Interviewer: The target is a DUF222 domain-containing protein from Nocardioides, possibly just one domain of it: MSTPISEGRGDLVQDLREWARGLYALEAAVELLIRFNHGRLLHGSWIEHDHEAAHHWFSADMVPTDGGQLSGGERRVLDIAASLAEPSLAKVGLGDLVTGLDHDALDLVLAAIAHAGGSHEHSRPVFGLDGTYAGTRELPALHDWPTGRIEHVNHMTTENTTHGNTTEKGTK

The starting design is an 84-residue minibinder: MTPEEIFEEIKDLSPEVQAEVLKEIKKRNGKDPNVQKLLNGAARLLKKKFPKNKHVININASGTGKVSEEEEKKIREILERILQ

Here is the predicted structure of the unmutated complex.
Amino acid sequence: MSTPISEGRGDLVQDLREWARGLYALEAAVELLIRFNHGRLLHGSWIEHDHEAAHHWFSADMVPTDGGQLSGGERRVLDIAASLAEPSLAKVGLGDLVTGLDHDALDLVLAAIAHAGGSHEHSRPVFGLDGTYAGTRELPALHDWPTGRIEHVNHMTTENTTHGNTTEKGTK
Amino acid sequence: MTPEEIFEEIKDLSPEVQAEVLKEIKKRNGKDPNVQKLLNGAARLLKKKFPKNKHVININASGTGKVSEEEEKKIREILERILQ
């Protein structure tokens, strides 16, 4: 019962999601922090808390300029989340950020970018055979959030038939 | 127009009115990426200044009806100033 995502940390995760709700880039930043590496990035000083309000939120300007005790991958994911949440703070180029990500982290980052861009709400005009406007068609999201679990054994077997979401190599 | 100017116009209004102003701007101009950037910036400033106002600032929510008729008229007045 100590798994980070399935742990009873519902108040923290719920608070972050509710705080971010309504801004796709902010939602994407929060989801990235929640989902990456079993919520490991939720323990930093950039997650602020107000005991009086019993509320949590992400402050991108509280992200330190040096990595501190973060791994290179952790640092990159944190910087991506900060740049999504606070575009004026984006100082590192995307190429440097993404080249150090492992497969699972890149999968999450792609989902975050698609969400931040609102791809889940894109639509395309539909035209009749004579070229007249006939309405709109909703488009599927360009990249769904991975079903990421802290464990990739057994329970993922039934889900990989449709999306190809298998445990490849077993790397983290 | 800047995200800061929108923020200053509405920062002292109730969270419900703030949300309705932003939603209406989006509804009228939501396809314009420059307006979307302004809305994201203004909403971000509101969330930063008032982090305790959880999900009330939701510019993607549909619908109306959380504001009175008097507040609705005030929203229209604000929109005329902002969107000139």

How does it sit?

Designer: It uses its third and fourth helices and the following loop. Binder R44, K48, K52 and K54 form salt bridges with target acids, while K47 hydrogen-bonds to the backbone of target W19 and R21. Binder P51 rests against target W57, and N58 to N60 lie along target G22, L23 and Y24. All structures and binding effects here come from evaluating computer-modelled interfaces, not from measurement.

Interviewer: What does the binder mutation N60Q do?

Designer: The modelled interface deteriorates. N60 lies against target Y24, and with glutamine the binder has no reliable placement. The extra methylene may be hard to fit beside the target's backbone.

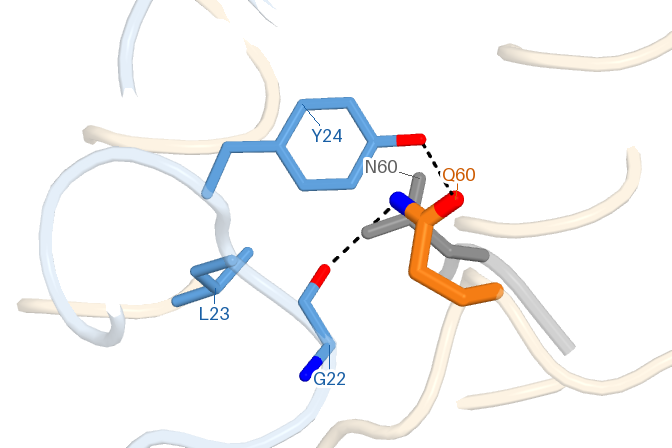
N60Q near target G22, L23 and Y24, with the old side chain gray, the new one orange and target residues blue. These views use one predicted model apiece and draw its polar contacts as dashes; some don't hold up in repeat predictions, and the text doesn't count them.

Interviewer: And R44K, in the third helix?

Designer: A large predicted loss. R44 touches target E86 and forms a salt bridge with it, whereas the lysine design's position is uncertain. The charge is unchanged, so arginine's reach and broad guanidinium group probably matter.

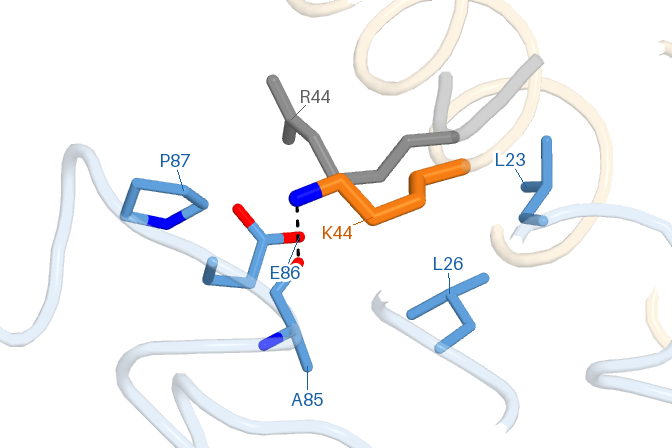
R44K beside target L23, E86 and P87.

Interviewer: What about P51F, in the fourth helix?

Designer: It is predicted to be damaging. Proline sits against target W57, its backbone hydrogen-bonded to target H55. Phenylalanine might seem a natural partner for tryptophan, but no dependable pose emerges. Proline's compact, rigid ring may fit better.

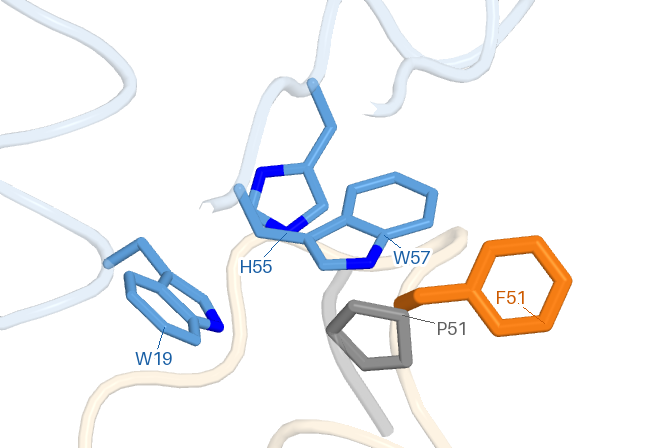
P51F with target W19, H55 and W57.

Interviewer: How does K54G fare?

Designer: The modelled interface improves greatly, and this becomes the current lead. Glycine gives up salt bridges to target D15 and E18 and only grazes E18, W19 and R21. Binder K52 picks up contact with target H55, while P51 loses its hydrogen bond there. Those contacts don't explain the gain, though removing a side chain may let the helix settle more comfortably.

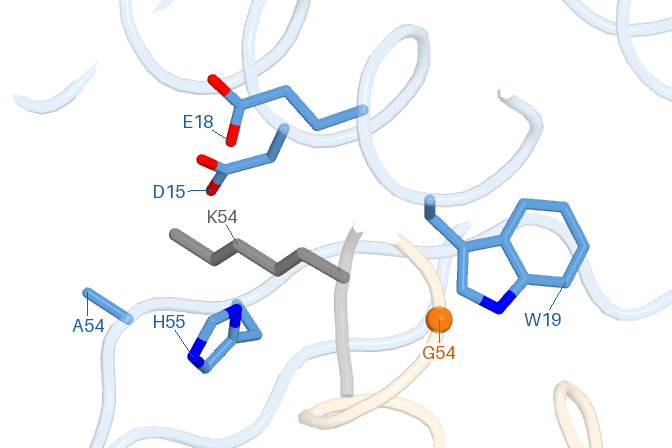
K54G near target D15, E18, W19 and H55.

Interviewer: Suppose that lead takes K26A, K52G and G54K together.

Designer: That brings a large predicted loss. Position 26 has no lasting target contact either way. G52 trades lysine's packing and its salt bridge to target D50 for a backbone hydrogen bond to target H55. The restored K54 finds no stable partner, and binder H55 loses contact with target E18. Undoing glycine 54 is a plausible cause, but the mutations aren't separated here.

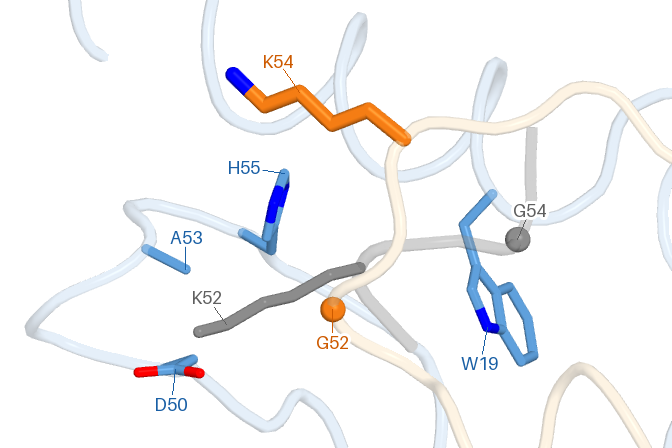
K52G and G54K with target W19, D50, A53 and H55.

Interviewer: What happens with N60M?

Designer: The modelled interface deteriorates sharply. In the current lead, N60 hydrogen-bonds to the backbone of target G22 and touches Y24. Methionine touches both, but the hydrogen bond is gone. Together with the glutamine result, this suggests that long side chains suit this spot poorly.

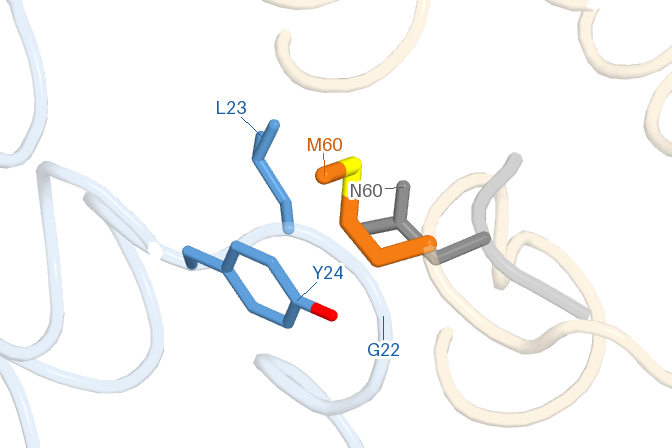
N60M beside target G22, L23 and Y24.

Interviewer: And A61Y, one residue along the loop?

Designer: A predicted gain, so it joins K54G in the current lead. Alanine has no consistent target contact. Tyrosine lies against target R21, G22, Y24, E27 and E121, and hydrogen-bonds to E27 and H120. Binder N60 also gains packing and a backbone-to-backbone hydrogen bond with G22. A broad ring with a polar tip seems well matched to this partly charged patch.

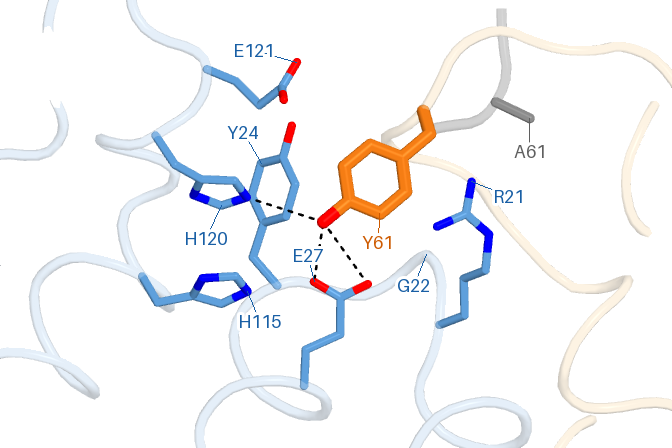
A61Y among target R21, G22, Y24, E27, H120 and E121.

Interviewer: What does E80D change?

Designer: It is predicted to be tolerated, with essentially no change, and the lead keeps E80. Neither acid engages the target from this position in the fifth helix, so shortening it probably matters little.

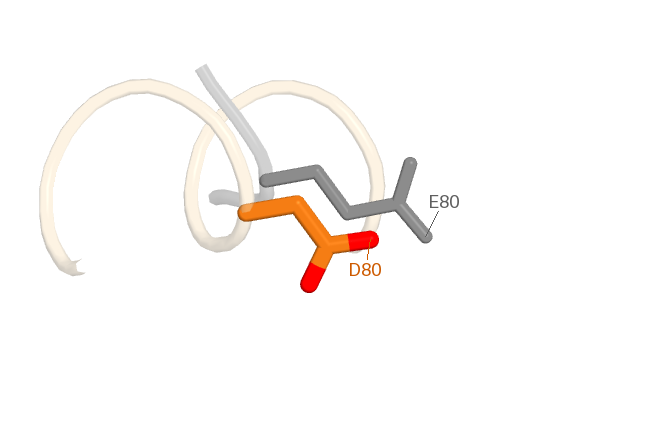
E80D, with no target residue close enough to be drawn.

Interviewer: How about combining R44D, P51L and K52S?

Designer: The combination is predicted to be severely damaging. In the lead, R44 pairs with target E86 and touches P87, P51 meets target W57, and K52 meets target H55. The new design cannot be placed with confidence. Aspartate could repel E86, but no single mutation can be assigned the loss.

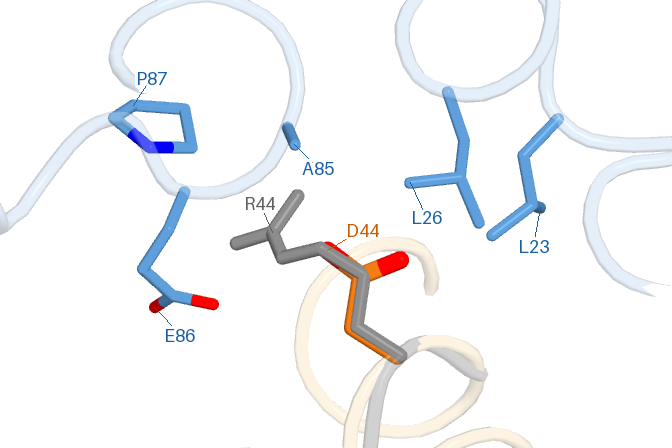
R44D near target E86 and P87, with the variant laid onto the earlier design's pose.

Interviewer: And A43N with K52R and I59F?

Designer: Another large predicted loss, and the binder adopts a different pose. Position 43 exchanges contact with target L23 for a hydrogen bond to the G22 backbone. R52 leaves target H55 and just brushes Y133. F59 still touches L23 but lacks isoleucine's backbone hydrogen bond to G22. These larger side chains may not all fit the earlier arrangement.

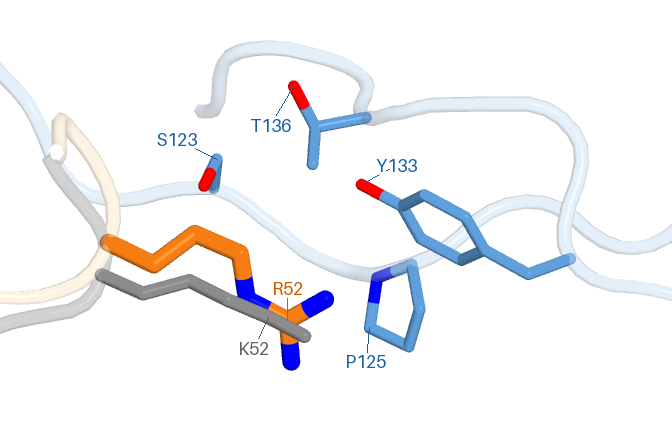
K52R near target S123, P125, Y133 and T136, with the old binder laid onto the new pose.

Interviewer: What does G54M do?

Designer: The modelled interface deteriorates badly. Methionine packs against target E18, W19 and H55, where glycine makes only glancing contact. However, binder K52 loses target H55, and binder H55 loses target E18. Since glycine also outperforms lysine, I infer that a long side chain here, charged or not, hinders its neighbours' fit.

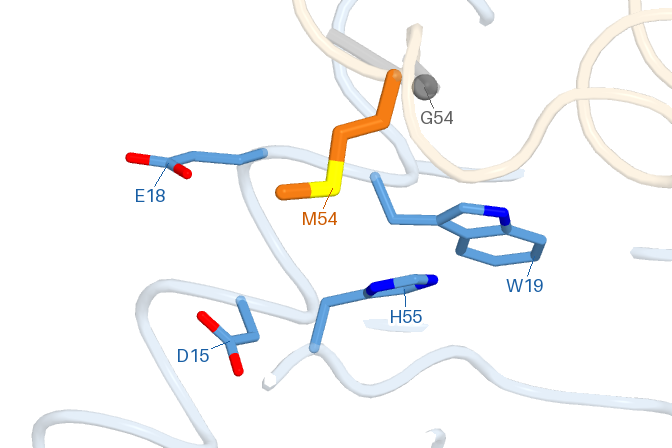
G54M with target D15, E18, W19 and H55.

Interviewer: What about P51N?

Designer: It is predicted to be damaging. Asparagine keeps proline's contact with target W57 and adds packing and a hydrogen bond to W19, and binder K52 also reaches W57. But binder K47 loses its hydrogen bonds to target W19 and R21 and its contact with L26. The new interactions apparently don't make up for that disruption.

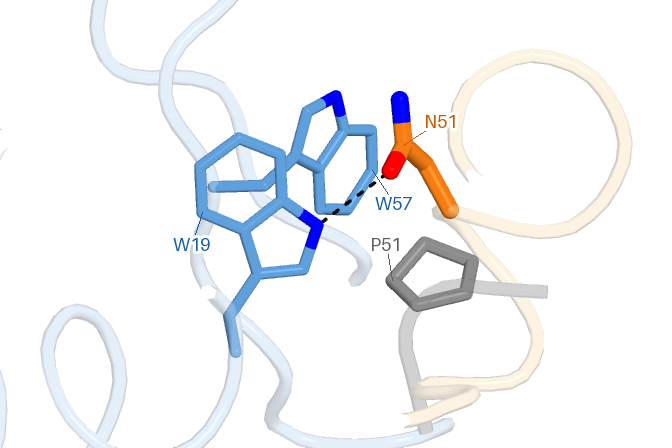
P51N beside target W19 and W57.

Interviewer: How do K48R, H55G and N60G work together?

Designer: They are predicted to be advantageous, and all three enter the current lead. R48 preserves the salt bridge to target D61. G55 gives up packing on target E18 but retains the backbone hydrogen bond. G60 likewise sheds its packing, keeps its backbone bond to target G22 and adds one to Y24. Binder N40 now touches target L23 in place of A43 and I59, and Y61 gains packing on target H120. The glycines may ease the backbone's approach, although the credit belongs to the group.

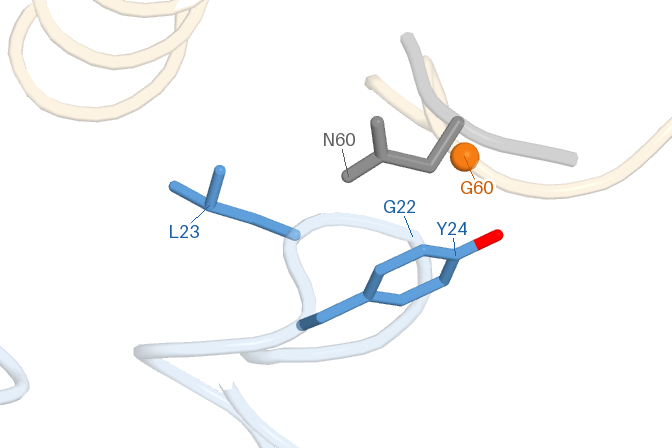
N60G beside target G22, L23 and Y24.

Interviewer: From that lead, what does I59Y do?

Designer: It produces a large predicted loss. I59 shares a backbone hydrogen bond with target G22, whereas tyrosine only skims G22 and L23. Binder N58 shifts from G22 to R21, R44 loses its salt bridge to target E86, and G55 loses its bond to target E18. The bulky ring probably displaces the loop, with effects that spread to the helices.

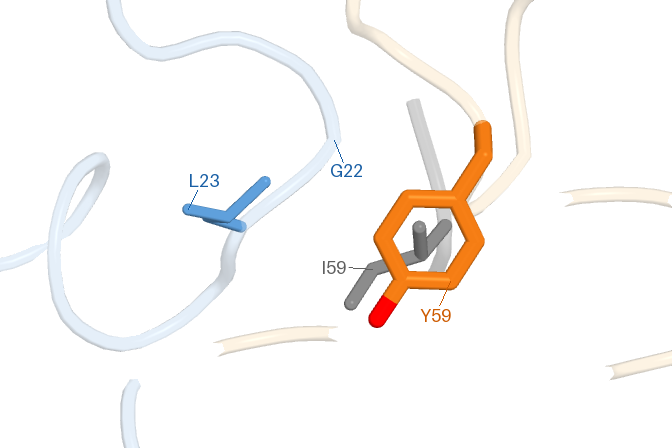
I59Y next to target G22 and L23.

Interviewer: And I59V?

Designer: The modelled interface is about the same, so the lead retains isoleucine. Valine preserves the backbone bond to target G22 and touches L23. A small branched side chain seems sufficient.

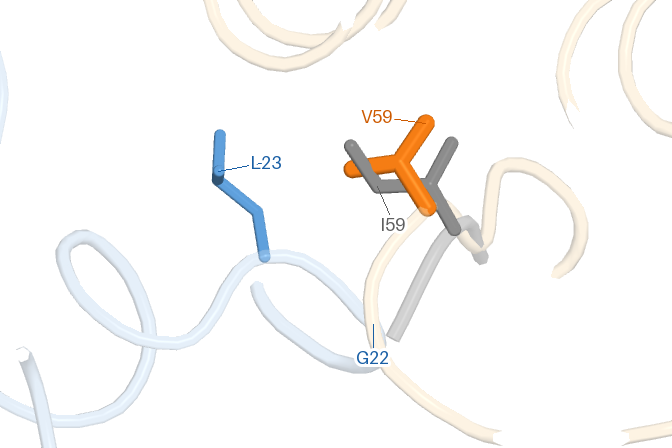
I59V next to target G22 and L23.

Interviewer: Which design is best overall?

Designer: The one carrying K48R, K54G, H55G, N60G and A61Y. Its modelled interface is confidently placed and greatly improved over the start.

Its sequence is: MTPEEIFEEIKDLSPEVQAEVLKEIKKRNGKDPNVQKLLNGAARLLKRKFPKNGGVINIGYSGTGKVSEEEEKKIREILERILQ

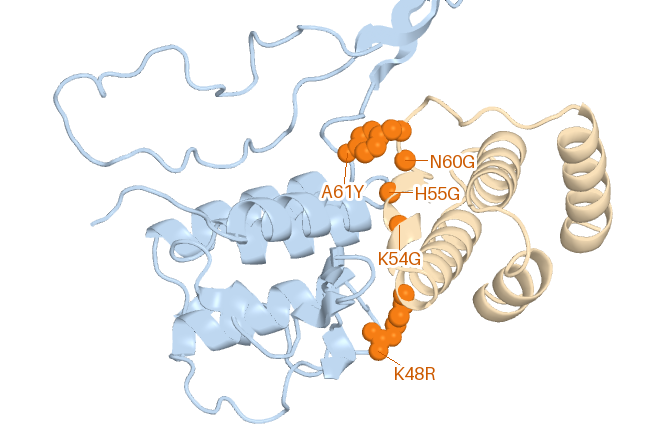
The whole final complex, with the target pale blue, the binder pale orange and side chains that differ from the start as orange spheres.

Interviewer: So what does this target want from a binder?

Designer: The predictions favor a binder whose backbone runs close to target E18 through Y24, held by a few well-placed side chains. On the helices, they favor arginine at binder 44 for target E86, proline at 51 against W57, and glycine at 54. The best design also uses K47 to hydrogen-bond to the W19 and R21 backbone, and a positive residue at 48 for D61.

In the loop, they favor isoleucine or valine at 59 and tyrosine at 61, reaching target E27 and H120. Glycines at 55 and 60 are compatible with backbone hydrogen bonding, though their support comes only as a group with K48R.

They argue against long side chains at 54 or 60, an aromatic ring at 59, and replacing R44 or P51, even when the substitute looks conservative or adds contacts of its own.